A binder at this site on a putative bacterial acetyltransferase had to satisfy different kinds of chemistry at once. The edge of a β-strand offered backbone hydrogen bonds, which demand precise alignment, while the neighbouring helix and loops offered largely nonpolar side chains, which call for complementary shape. All structures and outcomes described here are unverified predictions from a structural model, not measurements.

Target sequence: MQDTVSIRPIQPGDDAAMAAVIRTVMPEFGAVGSGFAINDPEVDWMSRAYAAPRHAYFVLERDGRVLGGAGVAPLAGGDPDTCELRKMYFLPEARGLGAGAAMMERCLTAVIAHLI

Starting binder, a 74-residue miniprotein: MTTEYTTQRVIIRREPGGRLRARFELRSAAGEERTVTMRMRIENRAELARLVSPDGEVVLRGNPLALLARLAVR

Structure prediction before any mutation:
Amino acid sequence: MQDTVSIRPIQPGDDAAMAAVIRTVMPEFGAVGSGFAINDPEVDWMSRAYAAPRHAYFVLERDGRVLGGAGVAPLAGGDPDTCELRKMYFLPEARGLGAGAAMMERCLTAVIAHLI
Amino acid sequence: MTTEYTTQRVIIRREPGGRLRARFELRSAAGEERTVTMRMRIENRAELARLVSPDGEVVLRGNPLALLARLAVR
Repeated sequence: MQDTVSIRPIQPGDDAAMAAVIRTVMPEFGAVGSGFAINDPEVDWMSRAYAAPRHAYFVLERDGRVLGGAGVAPLAGGDPDTCELRKMYFLPEARGLGAGAAMMERCLTAVIAHLI
Repeated sequence: MTTEYTTQRVIIRREPGGRLRARFELRSAAGEERTVTMRMRIENRAELARLVSPDGEVVLRGNPLALLARLAVR
């Protein structure tokens, strides 16, 4: 098991862990309202939700554990050169590791390579 | 072959609903220029308001990814 932090594309095996991350970091009272991410059915199937063309979701992992993630998708009805950053969540233990900047860089790299 | 690009500057502007639009100006080693725009929801709206007025844009030089991440991460 590596003790370094890495960022990689989500795989189906990550779906349960990423769902747990999302549900951990949302405020509990805000999580019961309609329209929040916890009520989004894709939260349990993130790898499938982002398998479409010009979509990507990345997980942050350390020592084989998923600590967070973020993704990019085309902006519906938007300009071809415009994308949306979605569902950027990190567990508290991932904060302060430079993980946010690294994840933003990975997302930007993906957009540049695929231009949504 | 993927062409490597570096960020030259980022122009950020507030959007309604607690969102931010960041336009990345990029340059490859060969001097080719591209722009990519990333729209994101901002969790710390007070920090966003201190950075960018409702009517204005802010130009960030260098690599502002840590700042943008702090604004967007939940």

The binder's third strand paired with the target's strand through Thr37 and Arg39, and its Met38 and Met40 lay against target Leu85. Binder Tyr5, Phe24, Leu26, Val36, Leu65, Leu68 and Ala69 covered the target helix around Met104, Leu108 and Ile112, while the terminal Val73 and Arg74 met the target loop from Met88 to Phe90. Each design was made from, and compared with, the best one so far, called the template.

For R74W, the predicted verdict was better binding. Arg74 had packed on target Tyr89 and formed a backbone hydrogen bond with Met88. Tryptophan kept both, reached target Met26 and Phe29, and added a backbone hydrogen bond to Arg95. Its broad ring plausibly suited these aromatic and sulfur-containing neighbours. This design became the template.

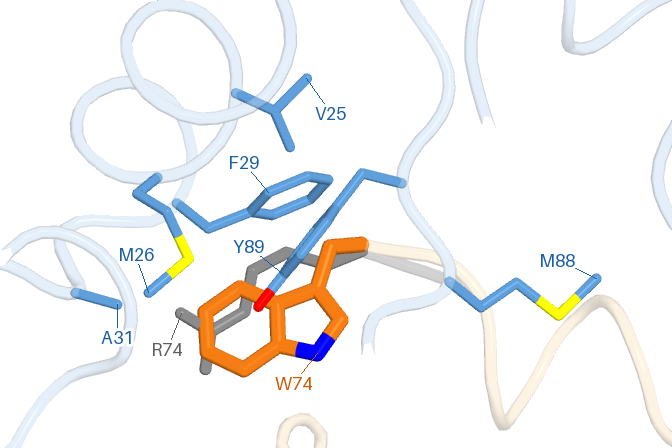
R74W near target Met26, Phe29, Met88 and Tyr89, with the old side chain gray, the new one orange and target residues blue. Throughout, dashed lines are the polar contacts of just the one model drawn; the text goes by what most predictions agree on, which may be fewer bonds.

T37F+R39K+W74F seemed to leave predicted affinity intact. Phe37 and Lys39 preserved the strand pairing with target Cys83 and Leu85, as backbone bonds can with many side chains. Phe74 touched target Val25 in place of Met26, Phe29 and Tyr89, and lost the bond to Arg95. Gains and losses may have cancelled, and the template was kept.

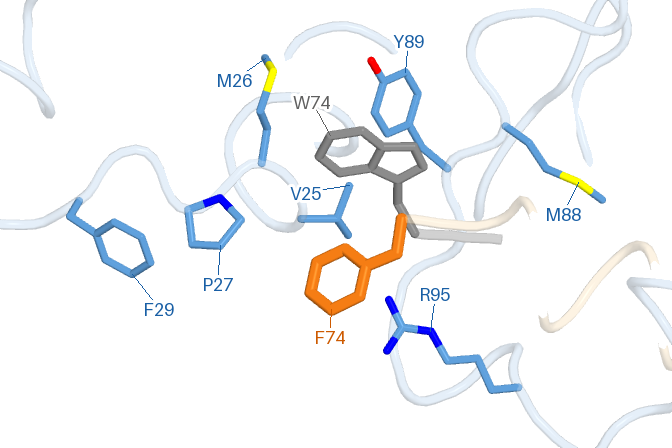
W74F with target Val25, Met26, Phe29, Met88, Tyr89 and Arg95.

The binder with R34W was expected to bind far less avidly than the template. Arg34 had only grazed target Ile112 and Ile116, yet with tryptophan the binder adopted a different pose, in which this residue made no steady contact. So light an original contact did not explain so large a loss.

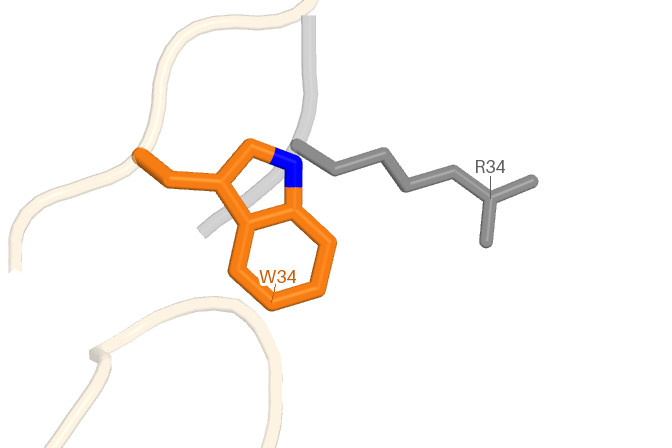
R34W, with the template superimposed on the new pose and no target residue near enough to draw.

With M38F, modelled binding fell steeply. Met38 had nestled among target Cys83, Leu85, Cys107 and Leu108, where strand meets helix. Phenylalanine found no lasting contact, and the pose changed. A rigid ring probably could not fit a space that the flexible methionine had threaded.

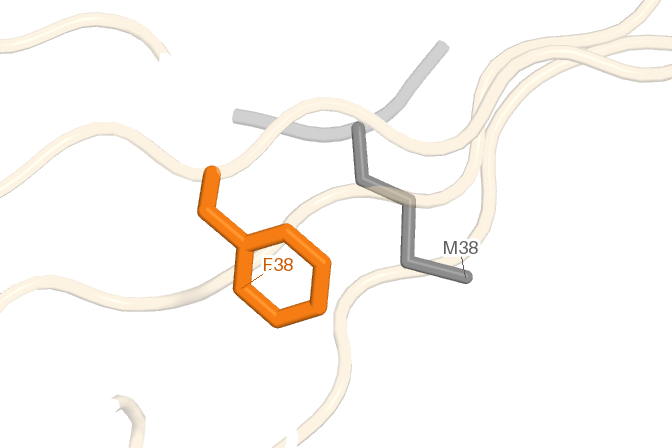
M38F, with the template overlaid on the new pose and no target residue within drawing range.

The prediction for A69S was no real difference. Serine retained alanine's contact with target Gly100 and added Met104, suggesting room for a small hydroxyl group. The binder's tail lost its contacts with target Met88 and Phe90 without an evident net penalty. The mutation was not carried forward.

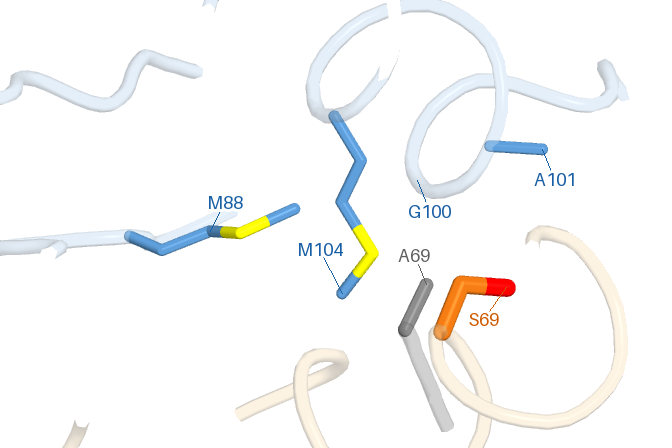
A69S beside target Met88, Gly100, Ala101 and Met104.

R21Y+M38T+R39F appeared to diminish computed affinity. Tyr21 gave up arginine's salt bridge with target Asp79 and its hydrogen bond to Thr82. The shorter Thr38 still touched target Cys83 and Leu85 but not Cys107 or Leu108, whereas Phe39 maintained the strand pairing and packed on Leu75 and Thr82. Either the lost polar bonds or the thinner packing could have been responsible.

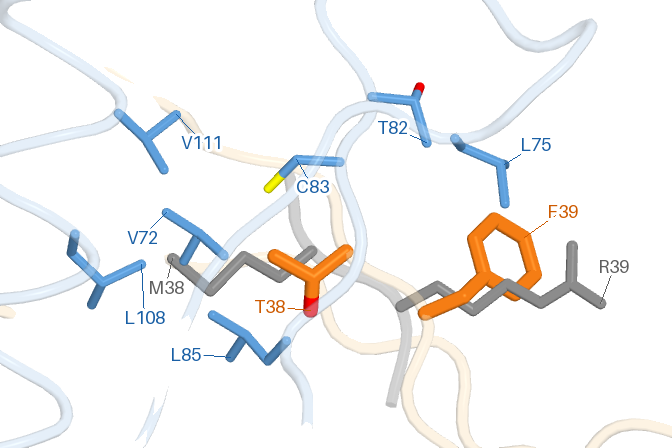
R39F and M38T with target Leu75, Thr82, Cys83, Leu85, Leu108 and Val111.

The design bearing A66G was predicted to bind about as avidly as the template. Alanine and glycine alike merely brushed target Ala101, so the methyl group apparently contributed little. The template stayed unchanged.

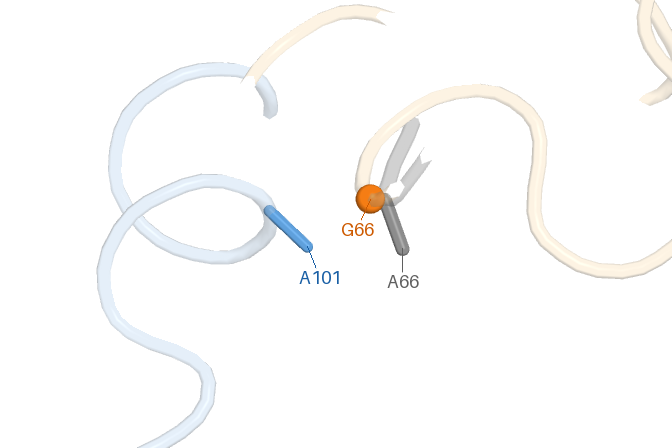
A66G next to target Ala101.

With T35V+T37I+W74R, predicted binding rose. Residue 35 made no steady target contact before or after, and Ile37, like threonine, packed on target Thr82 and paired with Cys83. The restored Arg74 relinquished target Met26 and Phe29 but hydrogen-bonded to Tyr89 and kept the backbone bonds to Met88 and Arg95. Valine and isoleucine favour β-structure and may have steadied the pairing strand, although no mutation here could be credited alone. This design became the template.

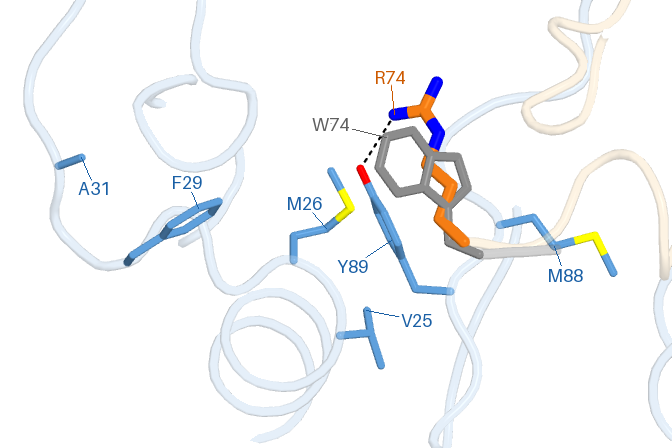
W74R among target Val25, Met26, Phe29, Met88 and Tyr89.

On the new template, A69S was computed to make essentially no difference. Serine stayed on target Gly100 and also touched Met88. Either small side chain apparently fitted against the glycine, and alanine was retained.

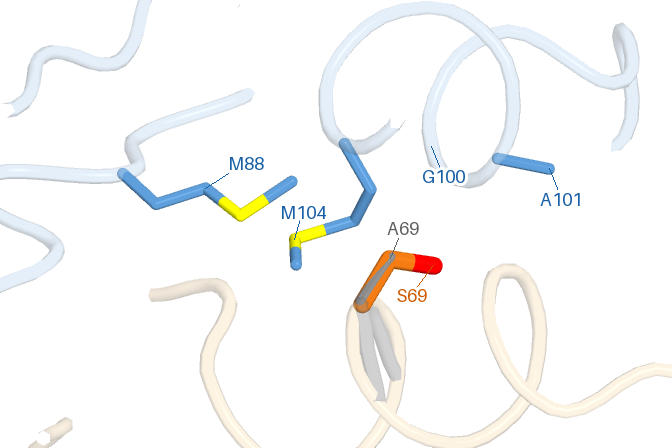
A69S with target Met88, Gly100, Ala101 and Met104 around it.

L65W+A66M+R74I seemed to reduce modelled affinity drastically. Leu65 had rested on target Ala101, Met104, Glu105 and Leu108, with Ala66 alongside and Arg74 bonded to the loop. The new design could not be placed reliably on the target, so its contacts were unknown. Crowding by the enlarged helix residues was a plausible but untested cause.

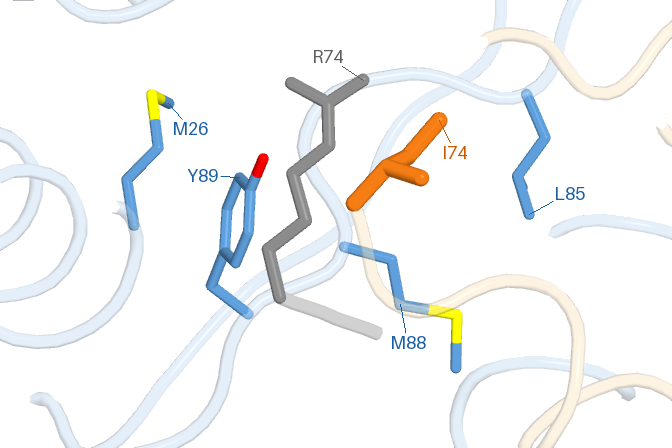
R74I with target Met26, Leu85, Met88 and Tyr89.

The binder with M38L was expected to bind much more weakly than the template. Methionine's packing on target Cys83 and Leu85 disappeared as the binder took up another pose. Since leucine is similar in size and also nonpolar, this result, like that for phenylalanine, suggested that the unbranched shape of methionine mattered.

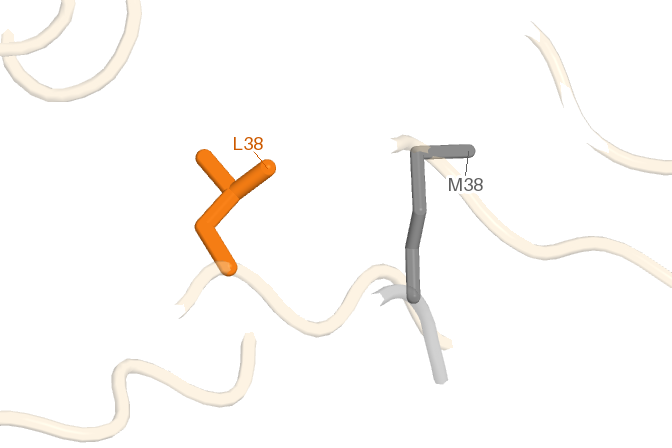
M38L, with the template laid over the new pose and no target residue close enough to show.

With F24Q, computed binding dropped sharply. Phe24 had covered target Met104 and Leu108, whereas the polar glutamine held no steady contact. The pose shifted, taking binder Tyr5 and Leu26 off target Ile112 and bringing binder Val10 against Leu85. The ring thus appeared to help seat the binder's sheet on the target helix.

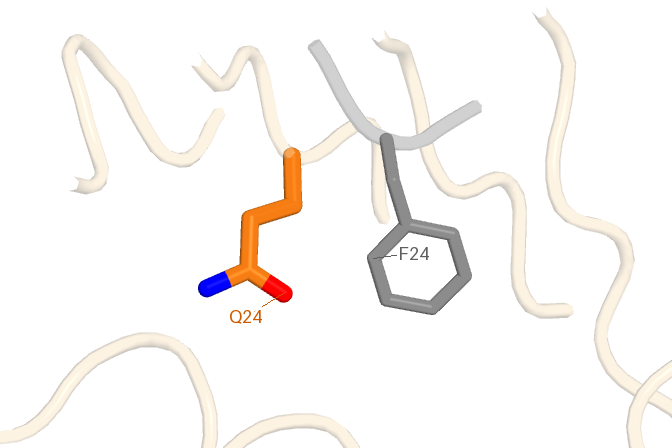
F24Q, with the template superimposed on the new pose and no target residue near enough to appear.

For Y5L+R34K+L65H, the predicted verdict was no appreciable change. Leu5 took over tyrosine's packing on target Ile112, and Lys34 lost only arginine's glancing contacts. His65 spanned the same helix residues as leucine, including Leu108, so a moderately polar ring of suitable size seemed acceptable there. None of these mutations was adopted.

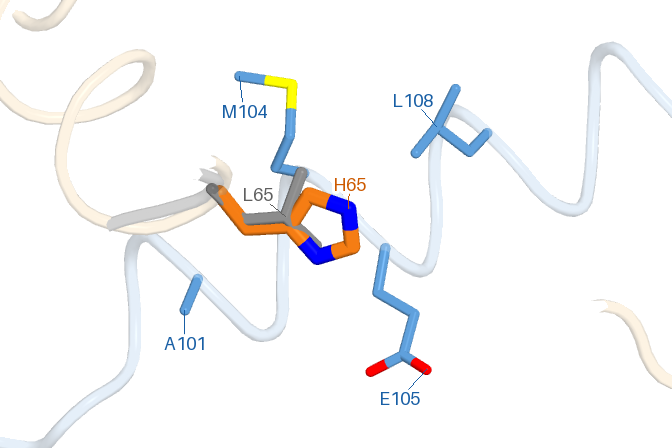
L65H against target Ala101, Met104, Glu105 and Leu108.

L65S appeared to lower predicted affinity greatly. Serine gained a hydrogen bond to target Glu105 but no longer reached Leu108, and binder Phe24 lost contact with Met104. The new bond, which would compete with water, presumably could not repay the lost nonpolar burial.

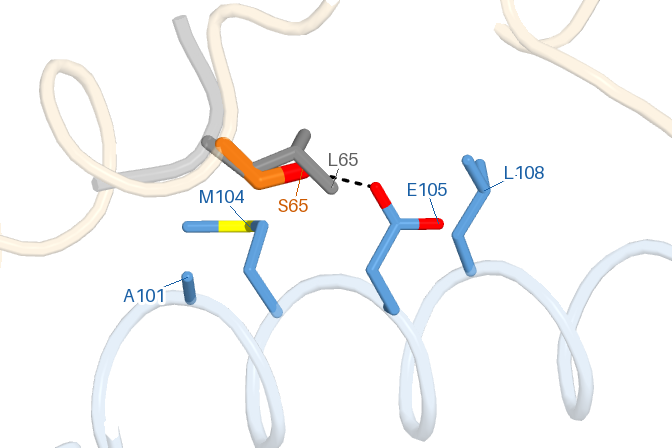
L65S facing target Ala101, Met104, Glu105 and Leu108.

The design with R39A+L65N+R74I was predicted to bind less avidly than the template. Ala39 kept the strand pairing but shed the packing on target Leu75 and Thr82, and Asn65 lost Glu105 and Leu108. Ile74 packed on target Val25, Phe29 and Tyr89 but could not hydrogen-bond through its side chain. The retreat from Leu108 echoed the serine result, though the loss could not be assigned to one mutation.

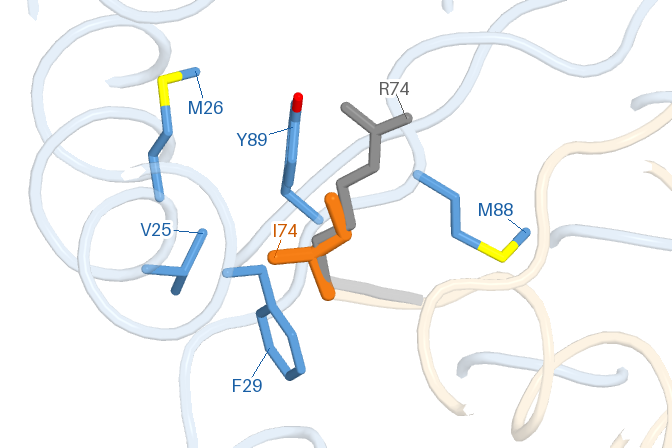
R74I amid target Val25, Met26, Phe29, Met88 and Tyr89.

With V73I, modelled binding declined steeply. Val73 had fitted against target Met88, Tyr89 and Phe90, while isoleucine retained Met88 and Phe90 but not Tyr89. The pose shifted, and binder Tyr5 and Phe24 came away from the target helix. The recess in the loop was perhaps too tight for an extra methylene group.

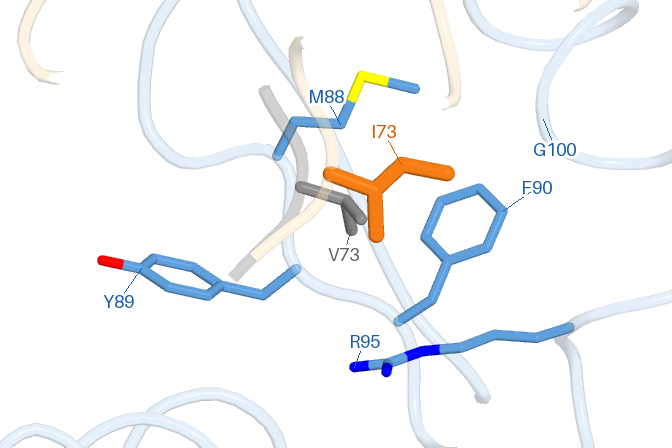
V73I with target Met88, Tyr89, Phe90, Arg95 and Gly100.

The computed outcome for F24Y+M40L+A66G was about the same binding. Tyr24 remained on target Leu108 while losing Met104, Leu40 replaced methionine on Leu85, and Gly66 still skimmed Ala101. Keeping an aromatic ring at position 24 probably preserved the seating that glutamine had disturbed. The template was retained.

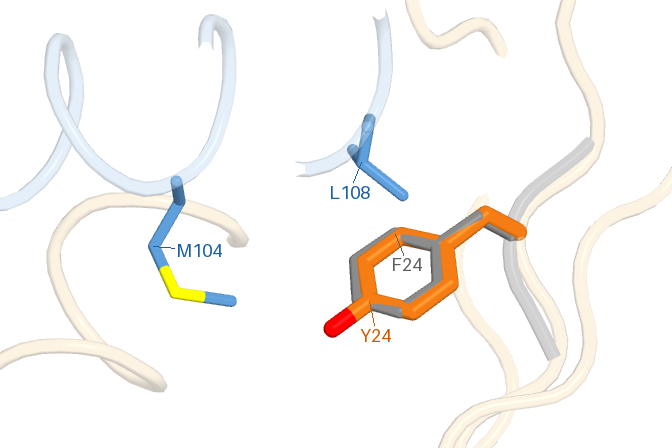
F24Y beside target Met104 and Leu108.

The best design overall was the one produced by T35V+T37I+W74R. With Arg74 restored, it differed from the starting binder only by T35V+T37I, yet it was predicted to bind far better, with a confidently modelled interface.

Final sequence: MTTEYTTQRVIIRREPGGRLRARFELRSAAGEERVVIMRMRIENRAELARLVSPDGEVVLRGNPLALLARLAVR

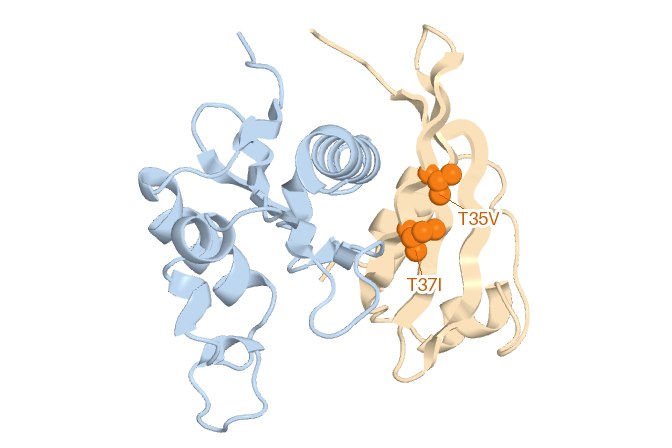
The final complex, with the target pale blue, the binder pale orange and the side chains that differ from the start as orange spheres.

The predictions favoured a binder whose residues 37 and 39 paired with the backbone of target Cys83 and Leu85, with valine at 35 and isoleucine at 37 as a pair, and methionine at 38 between strand and helix. On the target helix, they favoured an aromatic ring at binder position 24, a medium-sized side chain at 65 that reached Leu108, such as leucine or histidine, and a small residue at 69 opposite Gly100. The target loop was best served by valine at 73 and by a large residue, arginine or tryptophan, at 74. Binder positions 5, 40 and 66 tolerated the modest changes tried. The predictions argued against tryptophan at 34, phenylalanine or leucine at 38, glutamine at 24, serine at 65 and isoleucine at 73, and, less certainly, against enlarging 65 and 66 together.